A methionine, flanked by a leucine and a phenylalanine, sat partway along a greasy helix in this run's target, the demethylspheroidene O-methyltransferase of an unclassified Candidatus Hydrogenedentes organism.

The target sequence, possibly a single domain of the protein: MLDLAGGPGTYGITFQQQHPELHVTLFDRPEVVTIAREQVSEAGLSSRFSFIGGDCICDDLGNGYDLVFLSNIIHSFGTEENAGLMRRAYDALVPGGTLIIKDFILDNDRQGPAYGLMFALQMLVHTTAGNTYSFEEIQRWTDAAGFRQGESISLTPQTRLWIARK

The starting design, a 74-residue minibinder: EPRRFRKLAELILKLLDNDDDDDFDDFKNFVHKFRFGDDELAELQKIVVKIIKGRLPPSRRREFKETLKFLLKQ

Here is the predicted structure of the unmutated complex.
């Protein structure tokens, strides 16, 4: 599993704890990886993790993953960067591998949920190209990258998933 | 908190529609009334100047305005 832009490792740790045989590669900026190593060590999971410090837009992600997890990262980038990121995730996956995107994803009319709209305001002001995106916009990127069998899941306004297969 | 956010959103939309110095003064008075600290007020002023005075690219300015309108419908 690749925990792409995995932050302090919260999701990677949780996935590994639910699936004890899972190996997690956490990718983030070098300074974030330092924090993630500490969190993984405190959880007693260091033997189940690998770490890559880099830039998810341009640096090598590795390959051979059966799962790529993108959490809370697509909102930091624009349409062009995200389309590229989906292609890079596709290439990093094995055939039949799964991509999971979790973000503040909007309804297809882009009129809600309110939490995603509020977060879009922050991205529009504080980033050059960041935004929140609808399921349909994400689907266009994943379809263009070669993904199939896209599925949308809305657990809460803050926790919405797009799931696709290589 | 939702009431404060809604009123702030309405003031920002008014500024975006008119791009008027009087509307900017209304925004500053609102921020002051709700007791934002001096540092918070300075950051909000920078954000409003960036948005209202044409620092934000036109497409992002339009999207910001549209997003605020949808939030007011919530």
């Amino acid at each position: 599993m690749l925990d792409l832009a995995g932050g302090p490792g919260t999701y990677g740790i949780t996935f590994q704890q639910q699936h004890p045989e899972l190996h997690v590669t956490l990718f983030d900026r070098p300074e974030v990886v330092t924090i993630a190593r500490e969190q993984v060590s405190e959880a007693g999971l260091s033997s189940r993790f690998s770490f890559i410090g880099g830039d998810c837009i341009c640096d090598d992600l590795g390959n051979g993953y059966d799962l790529v997890f993108l959490s809370n990262i697509i909102h930091s980038f624009g349409t062009e960067e995200n389309a590229g990121l989906m292609r890079r995730a596709y290439d990093a996956l094995v055939p039949g591998g799964t991509l999971i995107i979790k973000d503040f994803i909007l309804d297809n009319d882009r009129q809600g949920p309110a939490y995603g709209l509020m977060f879009a305001l922050q991205m529009l002001v504080h980033t050059t190209a960041g935004n929140t995106y609808s399921f349909e916009e994400i689907q266009r990127w994943t379809d263009a990258a070669g993904f199939r069998q896209g599925e949308s899941i809305s657990l809460t306004p803050q926790t919405r998933l797009w799931i696709a297969r290589k | 908190e939702p009431r404060r956010f809604r009123k702030l959103a309405e003031l920002i939309l008014k500024l975006l529609d008119n791009d008027d110095d009087d509307d900017f003064d209304d925004f500053k008075n609102f921020v002051h009334k709700f007791r934002f600290g001096d540092d918070e007020l300075a950051e909000l002023q920078k954000i409003v100047v960036k948005i209202i005075k044409g620092r934000l690219p036109p497409s992002r300015r339009r999207e910001f305005k549209e997003t605020l309108k949808f939030l007011l419908k919530q």

A script chose the replacements, and each candidate was built on and compared with the best design so far, called the parent. Every gain, loss and tie described here, like every structure, was computed rather than measured.

The first candidate was Ile47Tyr + Thr67Trp + Gln74Leu, in the binder's third helix, fourth helix and tail respectively. The starting design had no dependable placement on the target, so the old residues had no contacts to assign. The candidate scored below it and was just as uncertainly placed, leaving the drop unexplained.

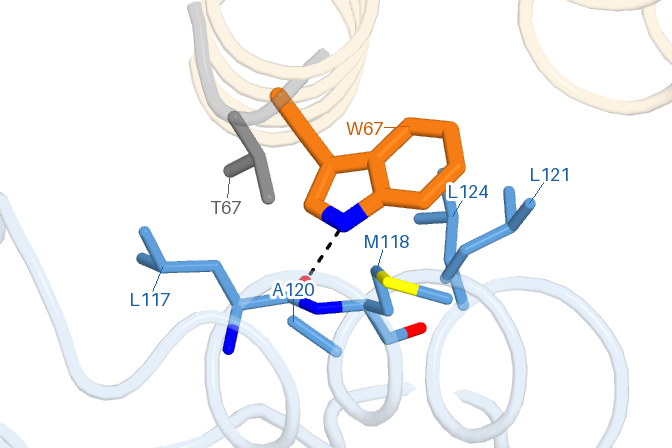
Thr67Trp, with the old side chain in gray, the new one in orange, and target residues including Leu117, Leu121 and Leu124 in blue. Only one of the repeated predictions is pictured each time, with dashes for its possible hydrogen bonds; the text counts only contacts that most of the models share.

Arg60Ala removed a long, positively charged side chain, with no established partner, from the fourth helix. Computed binding went down. Neither version docked convincingly, so the contacts offered no reason.

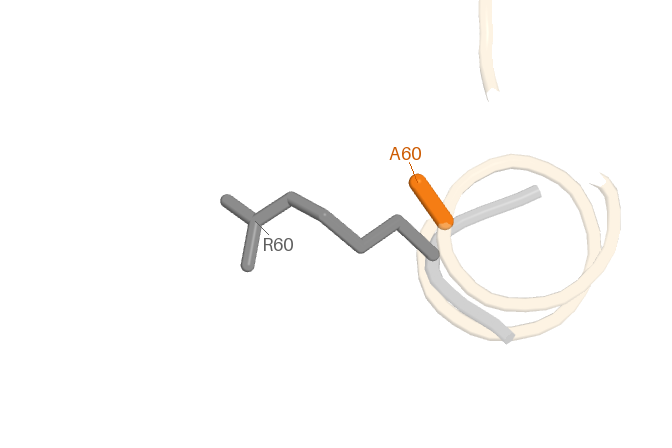
Arg60Ala, with the old binder laid onto the new pose and no target residue near enough to draw.

Leu8Val + Phe70Ala + Gln74Leu shrank side chains in the first and fourth helices and made the tail greasier, again with no known contacts at stake. Predicted affinity was about the same. The binder's position remained unresolved, and the starting design stayed the parent.

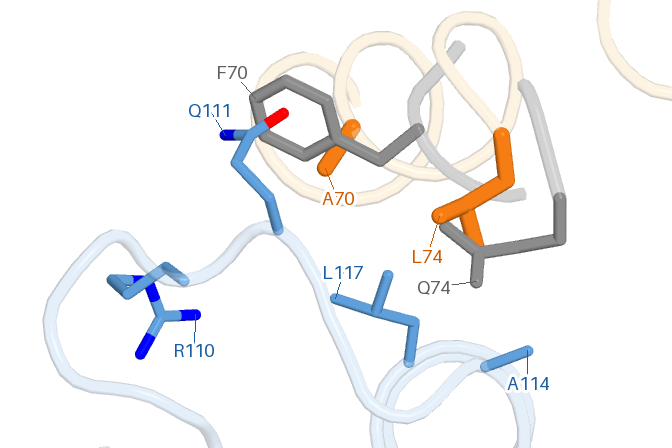
Phe70Ala and Gln74Leu beside target residues Arg110, Gln111, Ala114 and Leu117.

Glu40Leu exchanged an acid in the third helix, its partners unknown, for a hydrophobic residue. The score was essentially unchanged, no clear binding mode emerged, and the leucine was not kept.

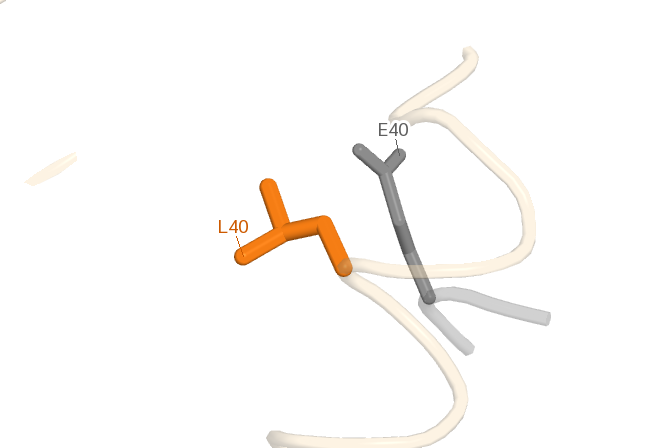
Glu40Leu, with the old binder superimposed on the new pose and no target residue in range.

Phe5Tyr + Arg60Glu + Leu71Ile combined conservative replacements in the first and fourth helices with a charge reversal, still on the unplaced parent. The set was predicted to impair binding, and gave no reliable complex. Losing Arg60 was a plausible cause, given the alanine result, but the three effects could not be separated.

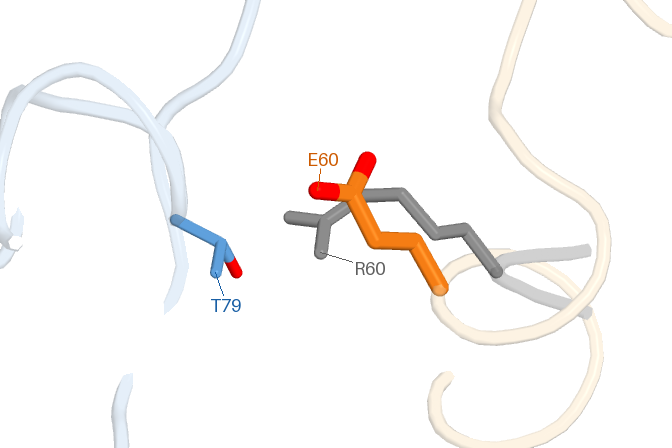
Arg60Glu near target Thr79, with the old binder laid onto the new pose.

Glu43Met + Lys46Ser + Leu72Glu took two charges off the third helix and added one to the fourth. None of the old residues had a defined partner. Computed binding went up, and this candidate became the parent.

The binder now settled into a credible position. Its Met43 lay against target Tyr115, Met118, Phe119 and Gln122, its Ser46 hydrogen-bonded to target His126, and its Glu72 made no lasting contact. A flexible, nonpolar methionine probably suited that largely hydrophobic patch better than a glutamate, which is costly to strip of water. No candidate tested any of the three alone, however.

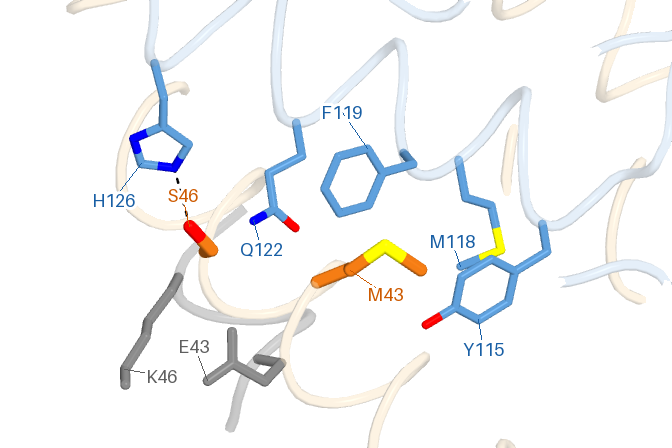
Glu43Met and Lys46Ser with target Tyr115, Met118, Phe119, Gln122 and His126, the old binder laid onto the new pose.

Pro2Leu altered a loop residue near the binder's N-terminus that had no persistent contact with the target. Predicted affinity was far lower, and the docking became uncertain again. The contacts did not explain this sensitivity.

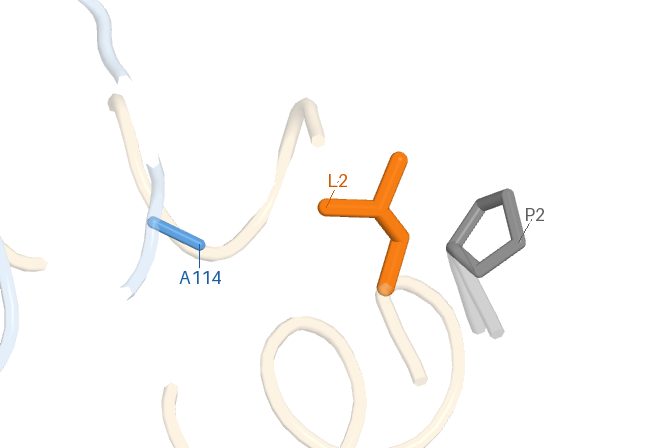
Pro2Leu, shown with target Ala114.

Thr67Phe enlarged a fourth-helix residue that rested against target Leu117 and Leu121. The candidate scored far below the parent and lost its defined placement. Although the surface was hydrophobic, there was probably room for a small, branched threonine and too little for an aromatic ring.

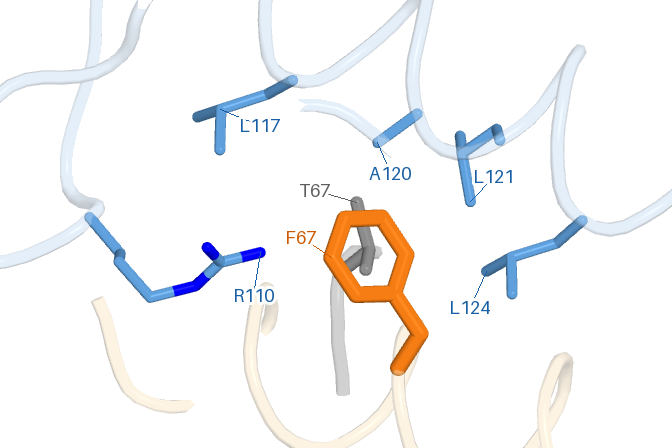
Thr67Phe among target residues Arg110, Leu117, Ala120, Leu121 and Leu124.

One turn back along that helix, Phe64Met replaced a ring that pressed on target Leu121, Leu124 and Val125. It was inferior by the score, with no trustworthy pose. Methionine kept the hydrophobic character, so the loss suggested that the ring's breadth and rigidity mattered too.

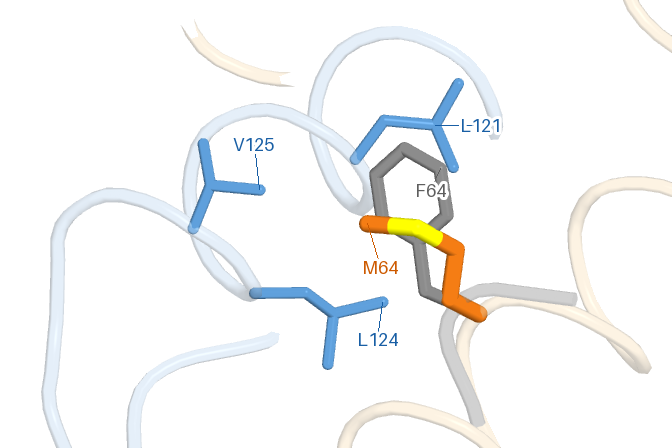
Phe64Met beside target Leu121, Leu124 and Val125.

Arg60Leu + Phe64Leu + Gln74Met changed the same ring along with two polar residues. In the parent, Arg60 hydrogen-bonded to target Thr127 and to the backbone of Thr127 and Gly130, while lying against Leu124, Thr128 and Ala129. Binder Gln74 bonded to the backbone of target Gln111 and touched Ala114 and Leu117.

Computed binding went down sharply, and the binder could no longer be placed with confidence. Leucine and methionine side chains could not supply those hydrogen bonds, which may have compounded the loss of the ring.

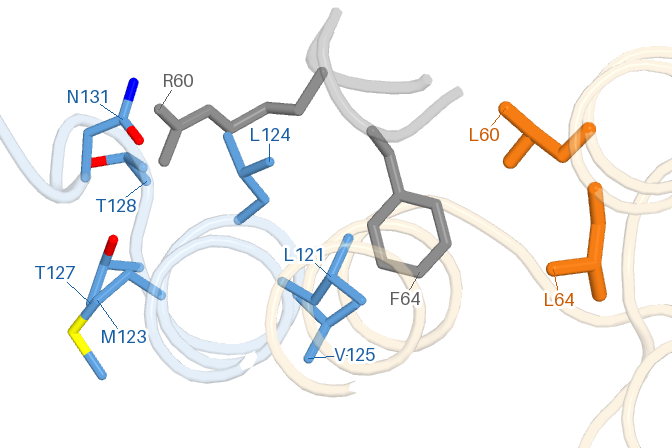
Arg60Leu and Phe64Leu laid onto the parent's pose, with target residues including Leu121, Leu124, Val125 and Thr127.

Phe5Tyr, this time alone, added a hydroxyl to a first-helix ring that touched target Ala114 and Met118. It scored above the parent and was carried forward. Tyrosine met the same residues and showed no new hydrogen bond to the target, so the contacts left the gain unexplained. Its earlier showing, with two companions on a different parent, had been a poor guide.

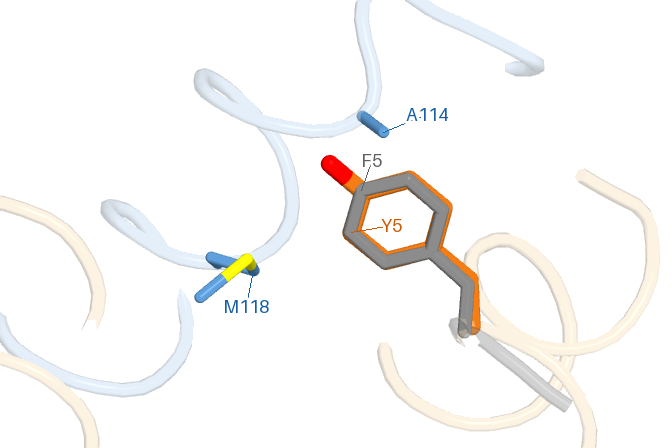
Phe5Tyr next to target Ala114 and Met118.

Asp23Ala + Arg35Gly + Phe64Ala changed two residues outside the interface, in the second helix and a loop, and removed the ring facing target Leu121, Leu124 and Val125. Predicted affinity was much lower, and no dependable arrangement remained. The missing ring was the likeliest culprit, though the other two could have contributed.

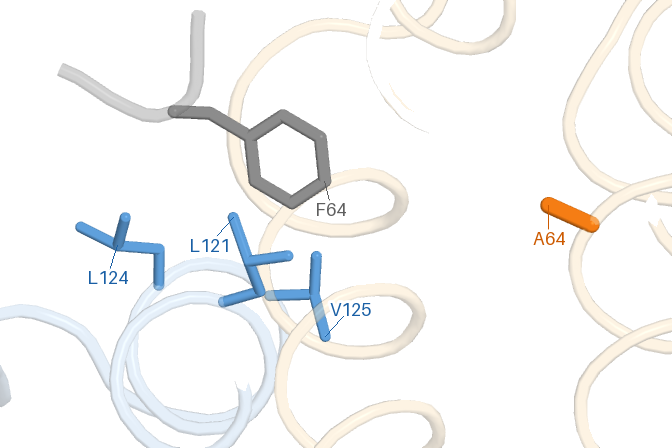
Phe64Ala laid onto the parent's pose, with target Leu121, Leu124 and Val125.

Asp38Glu lengthened a third-helix acid that made no regular contact with the target. It was predicted to improve binding and joined the parent. The glutamate also stayed clear of the target, but elsewhere binder Glu63 gained a salt bridge to target Arg110, while binder Leu44 and Arg60 lost their packing against Met118 and Thr128 respectively. Glutamate generally favors helices more than aspartate does, so the benefit may have come through the binder's own fold.

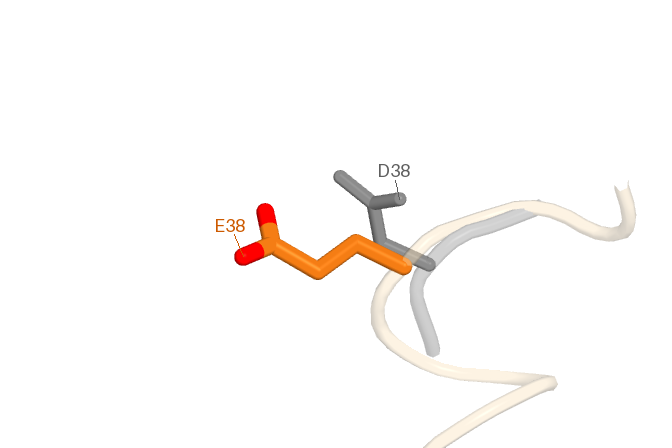
Asp38Glu, with no target residue close enough to show.

Glu40Lys + Lys50Pro + Glu63Arg involved three interface residues. Binder Glu40 lay against target Tyr115 and Met118, and binder Lys50 against Val125 and His126. Glu63, besides its salt bridge, touched target Leu124 and hydrogen-bonded to Asn131.

The candidate was far inferior by the score, and its placement was doubtful. Proline could have disrupted the third helix, and an arginine facing target Arg110 could have been repelled, but neither idea was tested separately.

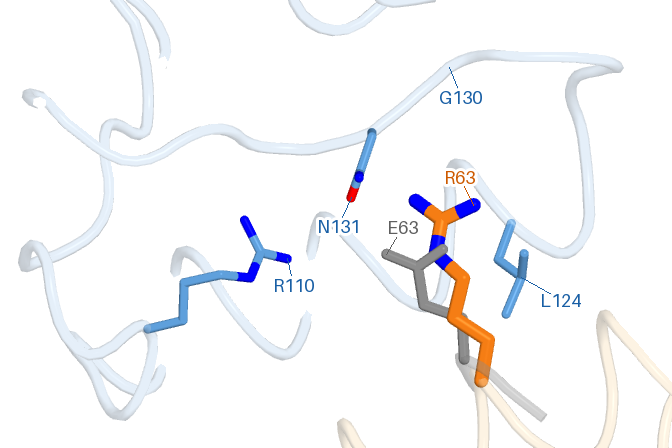
Glu63Arg with target Arg110, Leu124, Gly130 and Asn131.

Phe64Ala then appeared by itself, removing only the ring that covered target Leu121, Leu124 and Val125. Computed binding went down steeply. Alanine merely grazed the two leucines, the Glu63 salt bridge disappeared, and binder Gln74 came away from target Leu117. The ring appeared to be an anchor whose removal loosened other parts of the interface.

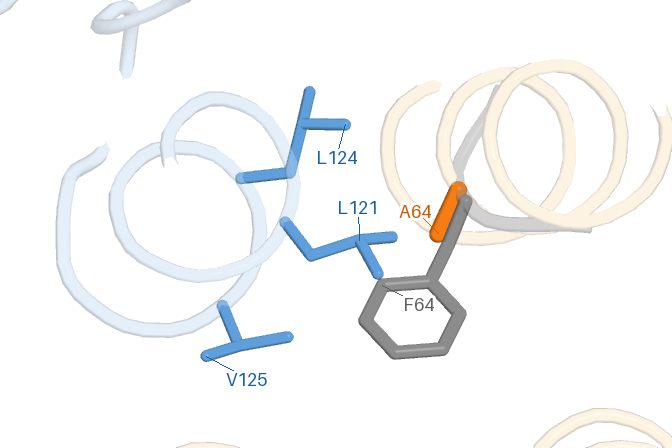
Phe64Ala facing target Leu121, Leu124 and Val125.

Phe70Ala made the same cut farther along the fourth helix, where the ring touched target Arg110, Gln111 and Leu117. This scored below the parent. Alanine still reached Gln111 and Leu117, and binder Leu44 and Arg60 regained their lost packing, which may explain why the cost was smaller than at position 64. The earlier tie involving Phe70Ala had come on a parent with no defined interface.

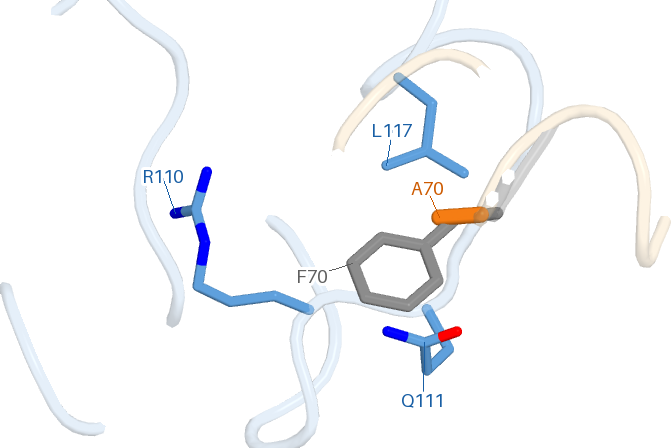
Phe70Ala beside target Arg110, Gln111 and Leu117.

Ala9Gly + Leu41Val + Val48Ala trimmed one residue in the first helix and two in the third, none in sustained contact with the target. Predicted affinity was higher, and all three were kept.

The new residues stayed out of the interface too. Binder Leu44 picked up target Met118, while binder Leu68 left Leu121 and Glu63 lost its bridge to Arg110. Subtle repacking of the helices was a possible cause, though the contacts did not settle it. The salt bridge, at least, seemed dispensable.

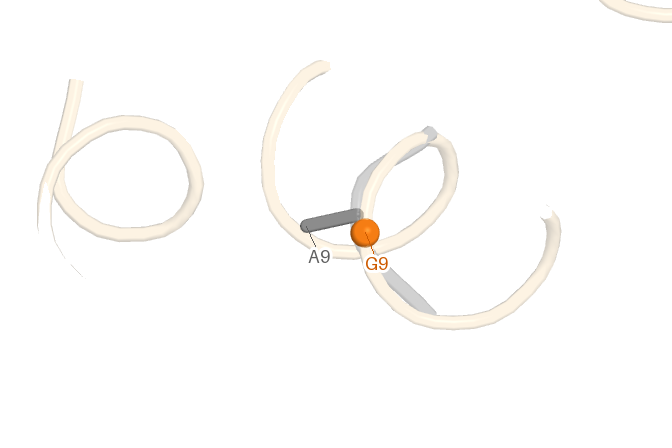
Ala9Gly, with no target residue within drawing distance.

Arg60Lys + Phe70Glu + Gln74Glu kept one positive charge and introduced two negative ones. In this parent, Arg60 hydrogen-bonded to the target backbone at Met123, Thr127, Ala129 and Gly130, and to the Thr127 side chain. Binder Phe70 leaned on target Gln111 and Leu117, while Gln74 bonded to the Gln111 backbone and touched Ala114 and Leu117.

The combination was predicted to impair binding severely. Lysine bonded to the backbone of target Leu124, Thr127 and Thr128, Glu70 retained only Leu117, and Glu74 only Ala114. Lysine's single amino group probably could not reproduce the network made by arginine's broad guanidinium, and glutamate lacked glutamine's hydrogen-bond donor. Any of the three could have driven the loss.

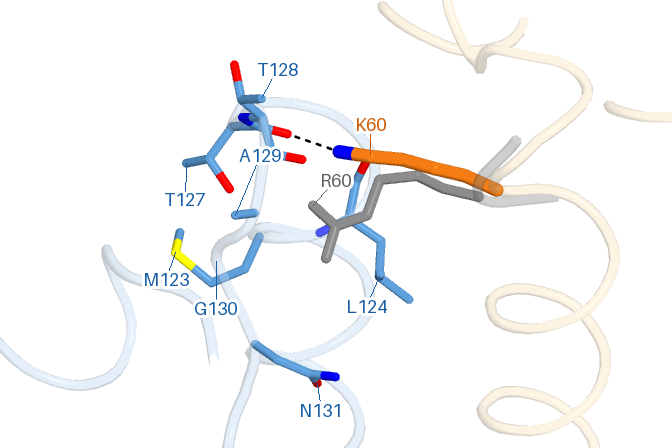
Arg60Lys with target residues including Met123, Leu124, Thr127, Thr128, Ala129 and Gly130.

Leu8Val + Glu40Leu + Leu44Thr altered the binder around target Met118. Glu40 touched that methionine and Tyr115, Leu44 touched the methionine alone, and Leu8 had no stable contact. The candidate scored far below the parent. Val8 now reached Met118, but Leu40 lost Tyr115 and Thr44 only brushed the methionine. The smaller, more polar threonine may have covered it poorly, although the blame could not be assigned to one replacement.

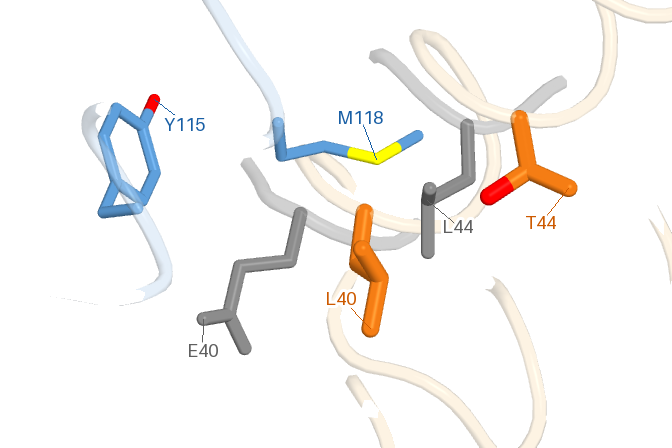
Glu40Leu and Leu44Thr beside target Tyr115 and Met118.

The best design overall was therefore the one produced by Ala9Gly + Leu41Val + Val48Ala, which also inherited Glu43Met + Lys46Ser + Leu72Glu, Phe5Tyr and Asp38Glu. It scored far above the starting design and had a confidently predicted interface.

Its sequence: EPRRYRKLGELILKLLDNDDDDDFDDFKNFVHKFRFGEDEVAMLQSIAVKIIKGRLPPSRRREFKETLKFLEKQ

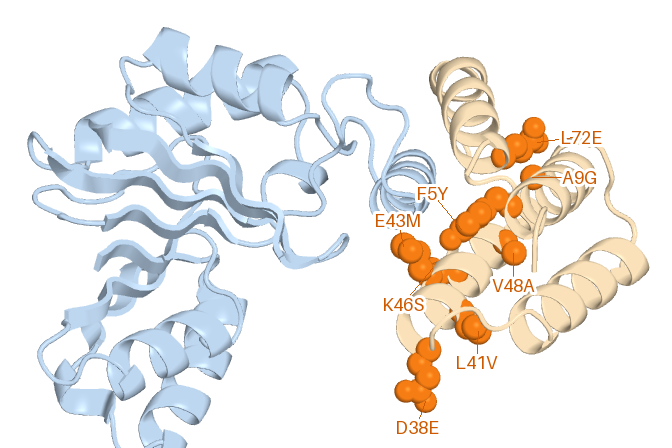
The final complex, with the target in pale blue, the binder in pale orange, and side chains that differ from the start as orange spheres.

The predictions favored a binder that laid its third and fourth helices along the target's hydrophobic helix, from Ala114 to His126, and hydrogen-bonded to the loops at both ends. Single replacements gave the firmest lessons. They supported a broad aromatic ring at binder position 64 over target Leu121, Leu124 and Val125, a compact threonine at 67, phenylalanine at 70 and tyrosine at 5. Arginine was preferred at 60, apparently for its hold on the target backbone around Thr127 to Gly130.

Evidence from combined replacements was less direct. It favored binder Met43, Leu44 and Glu40 around target Met118, a small hydrogen-bonding residue at 46 for target His126, and glutamine at 74 for the backbone of target Gln111. Binder Ile47, Lys50, Leu56, Glu63 and Leu71 completed the modelled interface.

The predictions argued against shrinking the rings at 64 and 70, crowding position 67 or replacing Arg60, and more tentatively against a proline in the third helix or new acids at 70 and 74. Positions away from the target could not be treated as free, either: glutamate at 38 raised predicted affinity, while exchanging Pro2 for leucine lowered it greatly.